A minibinder against a Planktothrix NifU-family FeS assembly protein

A cysteine on a loop marked the binding site on this target, a NifU-family SUF system FeS assembly protein from an unclassified Planktothrix. The rest of the site was largely helical, mixing hydrophobic side chains with glutamines and arginines. Nothing was measured in the lab: all structures were modelled, and each effect was judged from how a prediction rated the interface.

Target sequence (possibly one domain): MNFPPSQRHISQQVILEHAQKPRHRGKTNPIHLSQEQNNPYCGDIVQLTIELDSTGDLIKDIKFEGRGCAVSMASADLMAEVLRGKTITESLLIIQDFLNLIQGNYQFNQPFEKLNVFTTIVQFPIRMKCAALSWSTLETALKSYLHNPILIECERRSHLSS

Starting binder, 64 residues: GPSPEEALERMGISPKVIQYFREKLRQRGITEKEMSNPEIAREVLDKLLFTEEEIEEFFELLRQ

In silico complex, binder last:
Amino acid sequence: MNFPPSQRHISQQVILEHAQKPRHRGKTNPIHLSQEQNNPYCGDIVQLTIELDSTGDLIKDIKFEGRGCAVSMASADLMAEVLRGKTITESLLIIQDFLNLIQGNYQFNQPFEKLNVFTTIVQFPIRMKCAALSWSTLETALKSYLHNPILIECERRSHLSS
Amino acid sequence: GPSPEEALERMGISPKVIQYFREKLRQRGITEKEMSNPEIAREVLDKLLFTEEEIEEFFELLRQ
């Protein structure tokens, strides 16, 4: 007689699946923003590329490269999956909610419930840092862009007096 | 006694996670004999997100 897997085993399977068969690995085309960060405690590296829409307000696509543990790679893949199509402002709010989730201070509702898998897996400080890496990398890129949004305008209007 | 995969099956681990375990051993060139080494086995199972309790259960089954 087979019993259903425990909630922890279901979360384990989801995380391993996204780590082994990511849907969002690669680089966007075009690249409007890029950012890299590493986790000095385990040597994980995440490199993000972001495509913005023509207004510069909406994330059309996020892709990641890098190397790391299953938790960091799955977190990057799930982050890219859920933040595609969100505005920069929405994304910054969701990033804060995710950082609260991995510290035990938040739980997502629809449509972000899949992110809750990390609460059952990342109960130790090292795994919390693994889960956070891609999200903090994106936060850095988005905050830097908000301070200097002209990077998109420069790419589209690189020859203003031509 | 049971093989490492048979031990995981007896623990109720899903077939998909066992597939990832098999792929991890293949990628790292780790043999079934080497999984009797506690340091190697703990490292492999920790990377696959098993808890310490599950790792201990794995070893109890291998000793049968």

All substitutions were in the binder. Each mutant was built on and compared with the parent, the best design up to that point.

The first mutant combined Lys16Arg and Tyr20Leu in helix 2. Lys16 had rested on target Gln13, near the like-charged Lys21, and Tyr20 on target Leu16, Glu17 and Gln20. Predicted affinity decreased, and the starting design remained the parent. The arginine formed a salt bridge with target Glu17, but the leucine did not reach that residue, and binder Val17 lost target Gln12. Thinner packing may have outweighed the new charge pair.

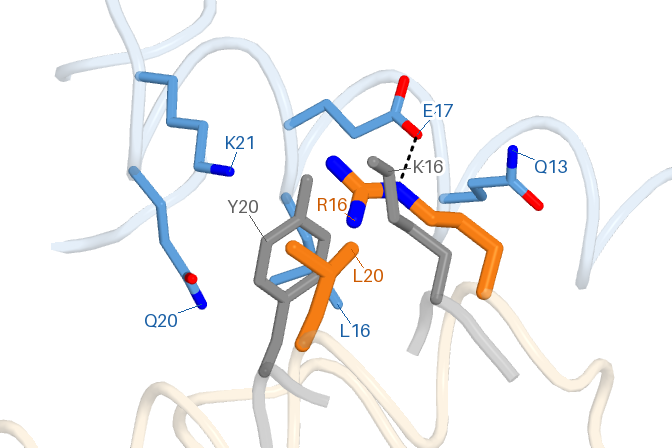
Tyr20Leu and Lys16Arg beside target Gln13, Leu16, Glu17, Gln20 and Lys21, with old side chains gray, new ones orange and target residues blue. These views use one predicted model apiece and draw its polar contacts as dashes; a bond that most other predictions lack is treated as absent in the text.

Ser14Thr altered a loop residue that hydrogen-bonded to target Gln13. The mutant scored above the parent and replaced it. Threonine kept the bond and also packed against target Pro5 and His9, while the backbone of binder Gly12 bonded to His9. The added methyl group probably helped seat the loop.

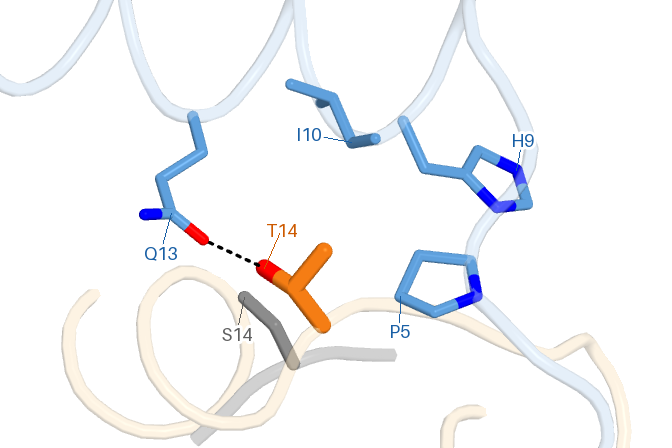
Ser14Thr with target Pro5, His9, Ile10 and Gln13.

Val17Leu was paired with Asp46Lys. Val17 had lain against target Gln12, Gln13 and Leu16, and Asp46, in helix 4, had formed a salt bridge with target Arg127. The calculation disfavored the pair, which was dropped. Leucine traded target Leu16 for His9, and the lysine hardly reached Arg127. Placing a positive charge opposite an arginine was a plausible cause, though it was not tested separately.

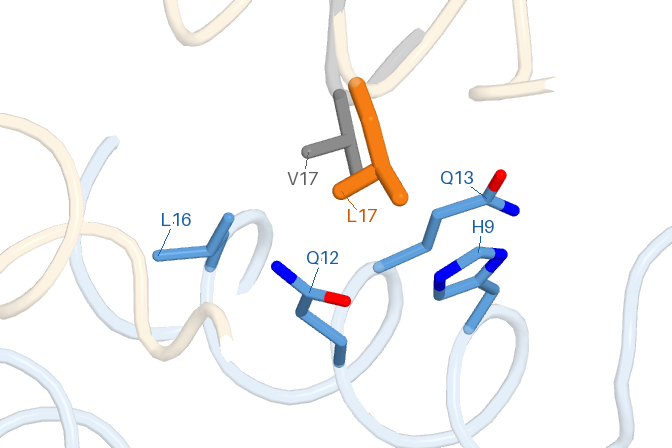
Val17Leu with target His9, Gln12, Gln13 and Leu16.

Val17Ile alone lengthened the same valine over target Gln12, Gln13 and Leu16. It was predicted to be tolerated, with no clear gain, and the parent stayed. Isoleucine added target His9, but binder Gly12 and Thr14 lost that residue, so the changes may have cancelled.

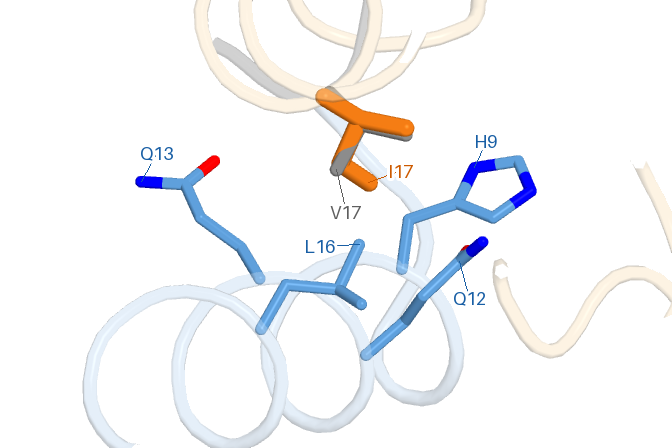
Val17Ile with target His9, Gln12, Gln13 and Leu16.

Lys16Arg was then made by itself, at a lysine that packed on target Gln13. Predicted affinity was essentially unchanged, and lysine was retained. Arginine again bridged to target Glu17, a pairing that may be worth little when water competes for both charges.

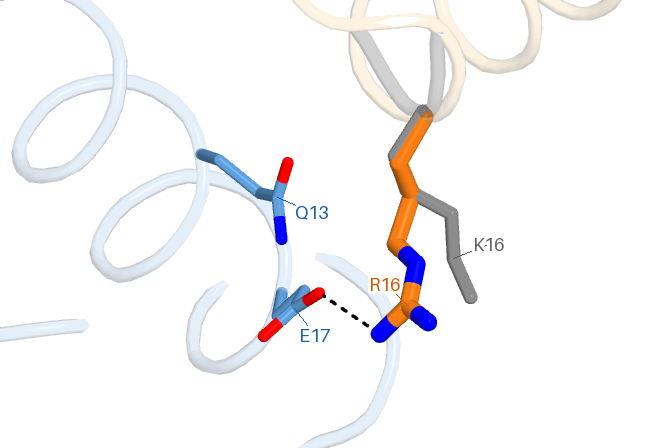
Lys16Arg with target Gln13 and Glu17.

The next mutant carried Tyr20Leu, Lys24Phe and Lys47Glu. Tyr20 had covered target Leu16, Glu17 and Gln20, Lys24 had no lasting contact, and Lys47, in helix 4, only grazed target Leu16 and Ala70. Predicted affinity increased, and this became the parent. Leu20 kept the tyrosine's partners, added target Gln13 and made a backbone hydrogen bond to Gln20, which Phe24 merely brushed. Glu47 packed on target Cys69 and Arg127 and hydrogen-bonded to the Ala70 backbone. An acid should suit a backbone amide near an arginine, but no substitution could be credited individually.

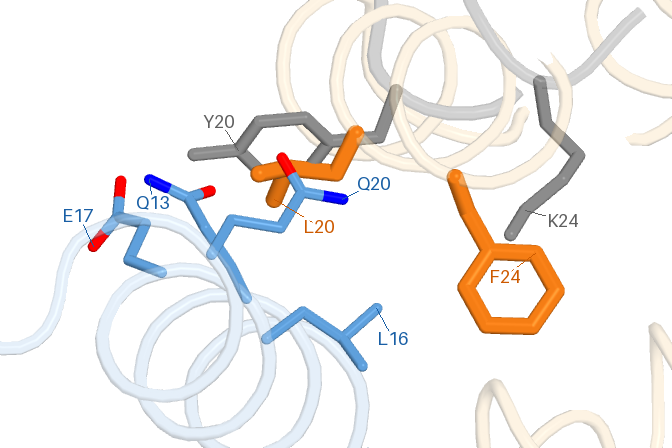
Tyr20Leu and Lys24Phe with target Gln13, Leu16, Glu17 and Gln20.

Lys16Arg was repeated in this parent, where the lysine lay against both target Gln13 and Glu17. The mutant scored level with the parent and was not kept. The salt bridge to Glu17 reappeared, suggesting that the two long basic side chains served about equally well.

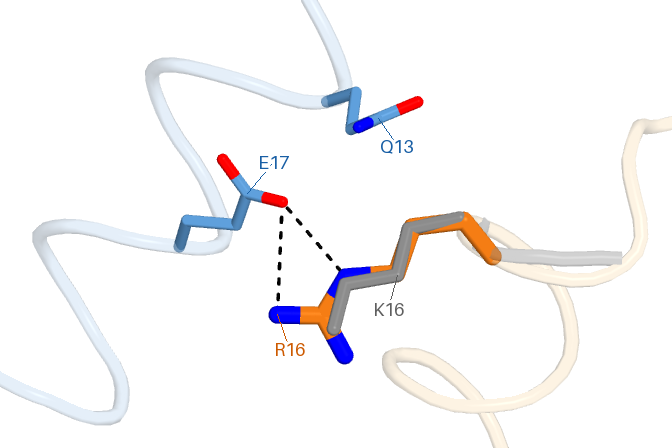
Lys16Arg in the new parent, with target Gln13 and Glu17.

Val17Ala and Arg28Glu were made together in helix 2. Val17 now packed on target Gln13, while Arg28 skimmed target Gly68, Cys69 and Ala70. The combination was predicted to be severely damaging and was discarded. Alanine scarcely met Gln13, Glu28 had no steady partner, and binder Glu47 slipped off target Arg127. Lost bulk and reversed charge could both have contributed.

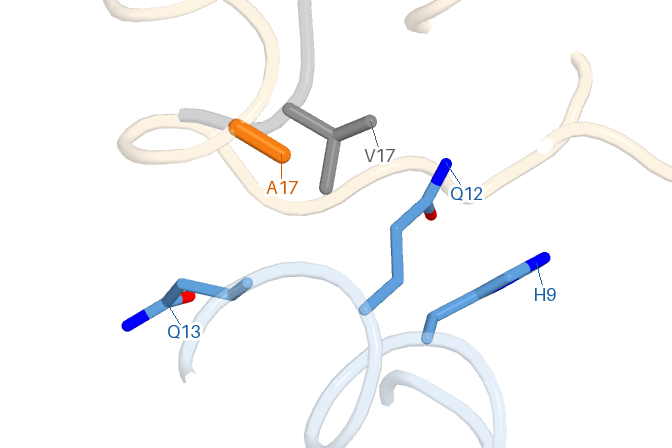
Val17Ala with target His9, Gln12 and Gln13.

Another mutant joined Thr14Ser with Val17Ile. Thr14 had been touching target Pro5, and Val17 target Gln13. The calculation favored this pair, making it the new parent. Serine made only slight contact with Gln13, but isoleucine spread across target His9, Gln12 and Gln13. That wider coverage may have mattered more now that the binder loop had left His9, although the two effects were not separated in this background.

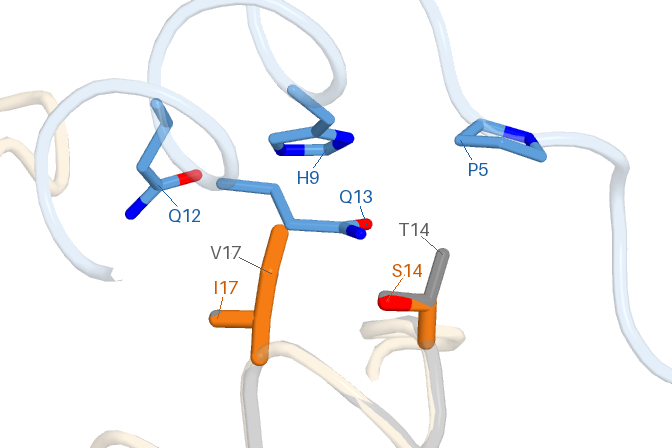
Val17Ile and Thr14Ser with target Pro5, His9, Gln12 and Gln13.

Glu47Leu came with Leu49Met. Glu47 had engaged target Cys69, Ala70 and Arg127. Leu49, in a loop, had packed on target Ile15, Val71 and Phe124, with backbone hydrogen bonds to Arg8 and Gln12. Predicted affinity fell sharply, and neither was kept. Leu47 barely reached the cysteine loop and had no side-chain group to bond to it. Methionine still found hydrophobic partners but lost Phe124 and the bond to Gln12. The missing polar anchors were a likely cost.

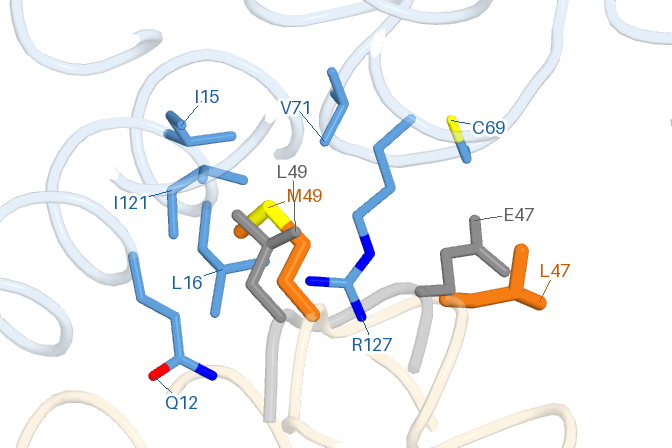
Leu49Met and Glu47Leu with target Gln12, Ile15, Leu16, Cys69, Val71, Ile121 and Arg127.

Leu20Ser and Glu43Gln replaced a leucine spanning target Gln13, Leu16, Glu17 and Gln20, and a helix 4 glutamate salt-bridged to target Arg127. This mutant scored below the parent, which stood. Serine hydrogen-bonded to Gln20 but packed only on Leu16, Gln43 made no stable contact, and binder Glu47 lost target Cys69 and Ala70. Either reduced packing or the lost charge could have been responsible.

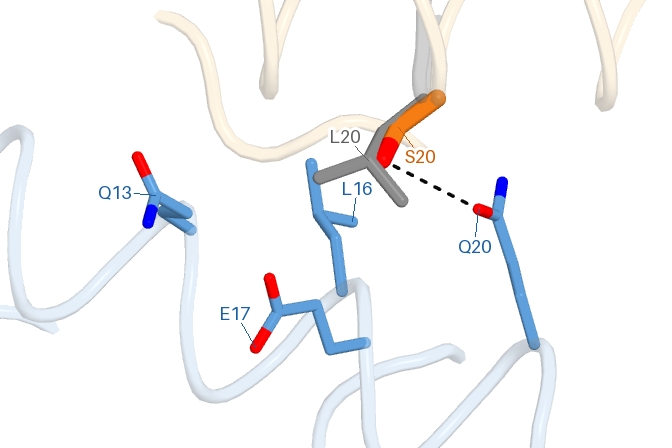
Leu20Ser with target Gln13, Leu16, Glu17 and Gln20.

Ile17Thr put a small polar residue where isoleucine had covered target His9, Gln12 and Gln13. It was disfavored by the calculation and set aside. Threonine hydrogen-bonded to Gln13 but gave up the packing, and the backbones of binder Leu48 and Leu49 lost bonds to target Gln12 and Arg8, respectively. Despite its polar neighbours, this position appeared to need nonpolar bulk.

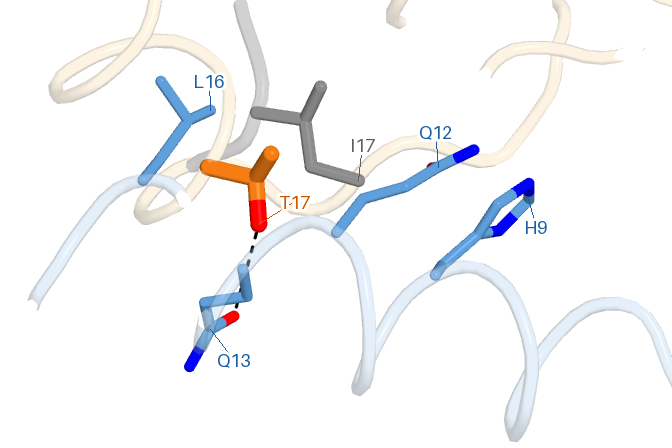
Ile17Thr with target His9, Gln12, Gln13 and Leu16.

Arg28Leu changed the arginine that lightly touched target Gly68, Cys69 and Ala70. Predicted affinity went down, so arginine stayed. Leucine found no steady partner, binder Glu47 lost target Arg127, and binder Leu49 shifted from target Phe124 toward Leu16 and Ile121. Arg28's own contacts hardly explained this, but it may have helped position the binder's nearby acidic residues.

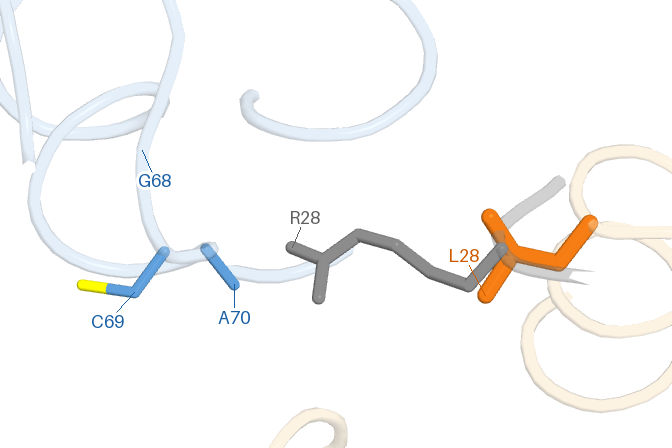
Arg28Leu with target Gly68, Cys69 and Ala70.

Arg28His was combined with Phe50Tyr. Arg28 had skimmed the target's cysteine loop, and Phe50, in a binder loop, had brushed target Gln12 and Phe124. The mutant scored far below the parent and was not carried forward. Histidine made no lasting contact, and tyrosine only grazed Gln12. Binder Glu47 and Leu49 shifted as they had with Arg28Leu, again suggesting an indirect role for the arginine, though the tyrosine's share was unknown.

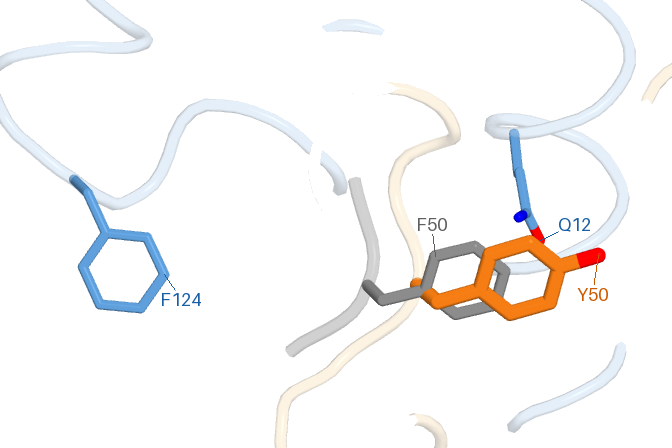
Phe50Tyr with target Gln12 and Phe124.

Ile17Val and Glu47Lys restored two starting residues. Ile17 had packed on target His9, Gln12 and Gln13, and Glu47 had held target Cys69, Ala70 and Arg127. A large decrease in affinity was predicted, and the parent was unchanged. Valine retained only Gln13, while lysine made glancing contact with target Leu16 and Ala70. A positive charge probably suited the area around Arg127 poorly, but the smaller valine may also have counted.

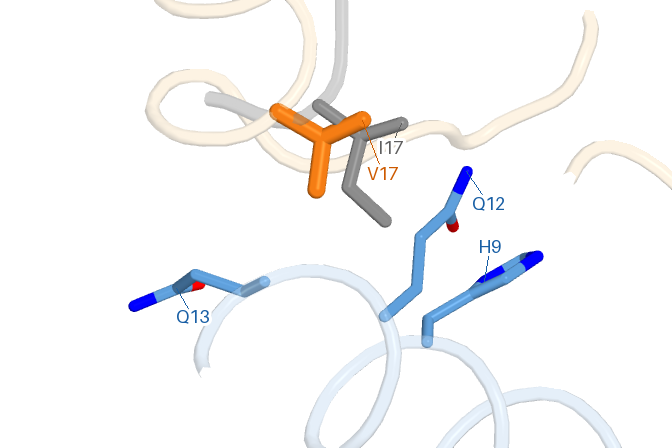
Ile17Val with target His9, Gln12 and Gln13.

Lys16Thr shortened the side chain lying along target Gln13 and Glu17. It was predicted to be damaging, and lysine was kept. Threonine reached only Gln13, and binder Glu47 lost its hold on target Ala70 and Arg127. Since arginine had been tolerated, length, positive charge or both seemed useful here.

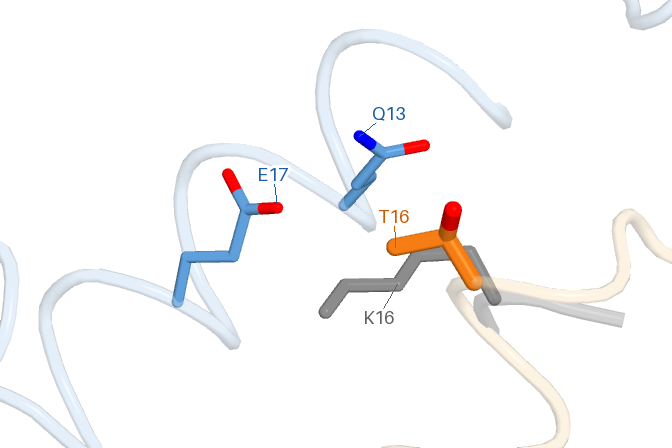
Lys16Thr with target Gln13 and Glu17.

The best design overall was the parent established by Thr14Ser and Val17Ile. It differed from the start by Val17Ile, Tyr20Leu, Lys24Phe and Lys47Glu, scored far above it, and had a confidently predicted interface.

Final binder: GPSPEEALERMGISPKIIQLFREFLRQRGITEKEMSNPEIAREVLDELLFTEEEIEEFFELLRQ

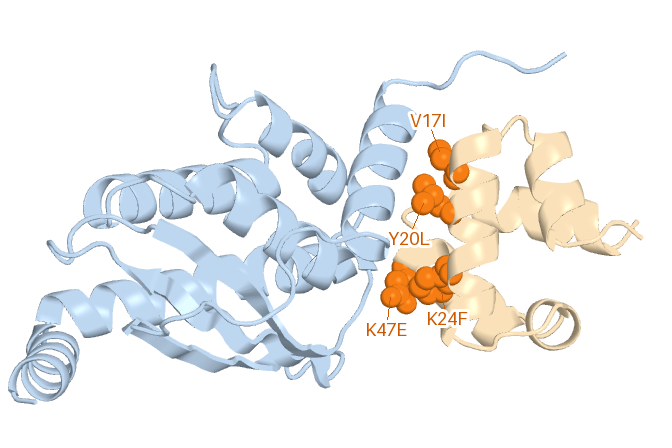
The final complex, with the target pale blue, the binder pale orange and side chains that differ from the start as orange spheres.

Along the target helix running from His9 to Gln20, the predictions favored hydrophobic side chains at binder positions 17 and 20, isoleucine and leucine in the best design, with lysine or arginine at 16. Near target Arg127 and Cys69 they favored acids at binder positions 43, 46 and 47, although these were only changed alongside other substitutions. Binder Leu49 lay against target Ile15, Val71 and Phe124, backbone bonds from binder Leu48 and Leu49 held target Gln12 and Arg8, and binder Glu54 paired with target Arg8. Arginine was preferred at binder position 28 despite its slight contact. The calculations argued against threonine at 16 or 17 and against replacing Arg28, and, less directly, against small residues at 17 or 20 and neutral or positive side chains in place of the acids facing target Arg127.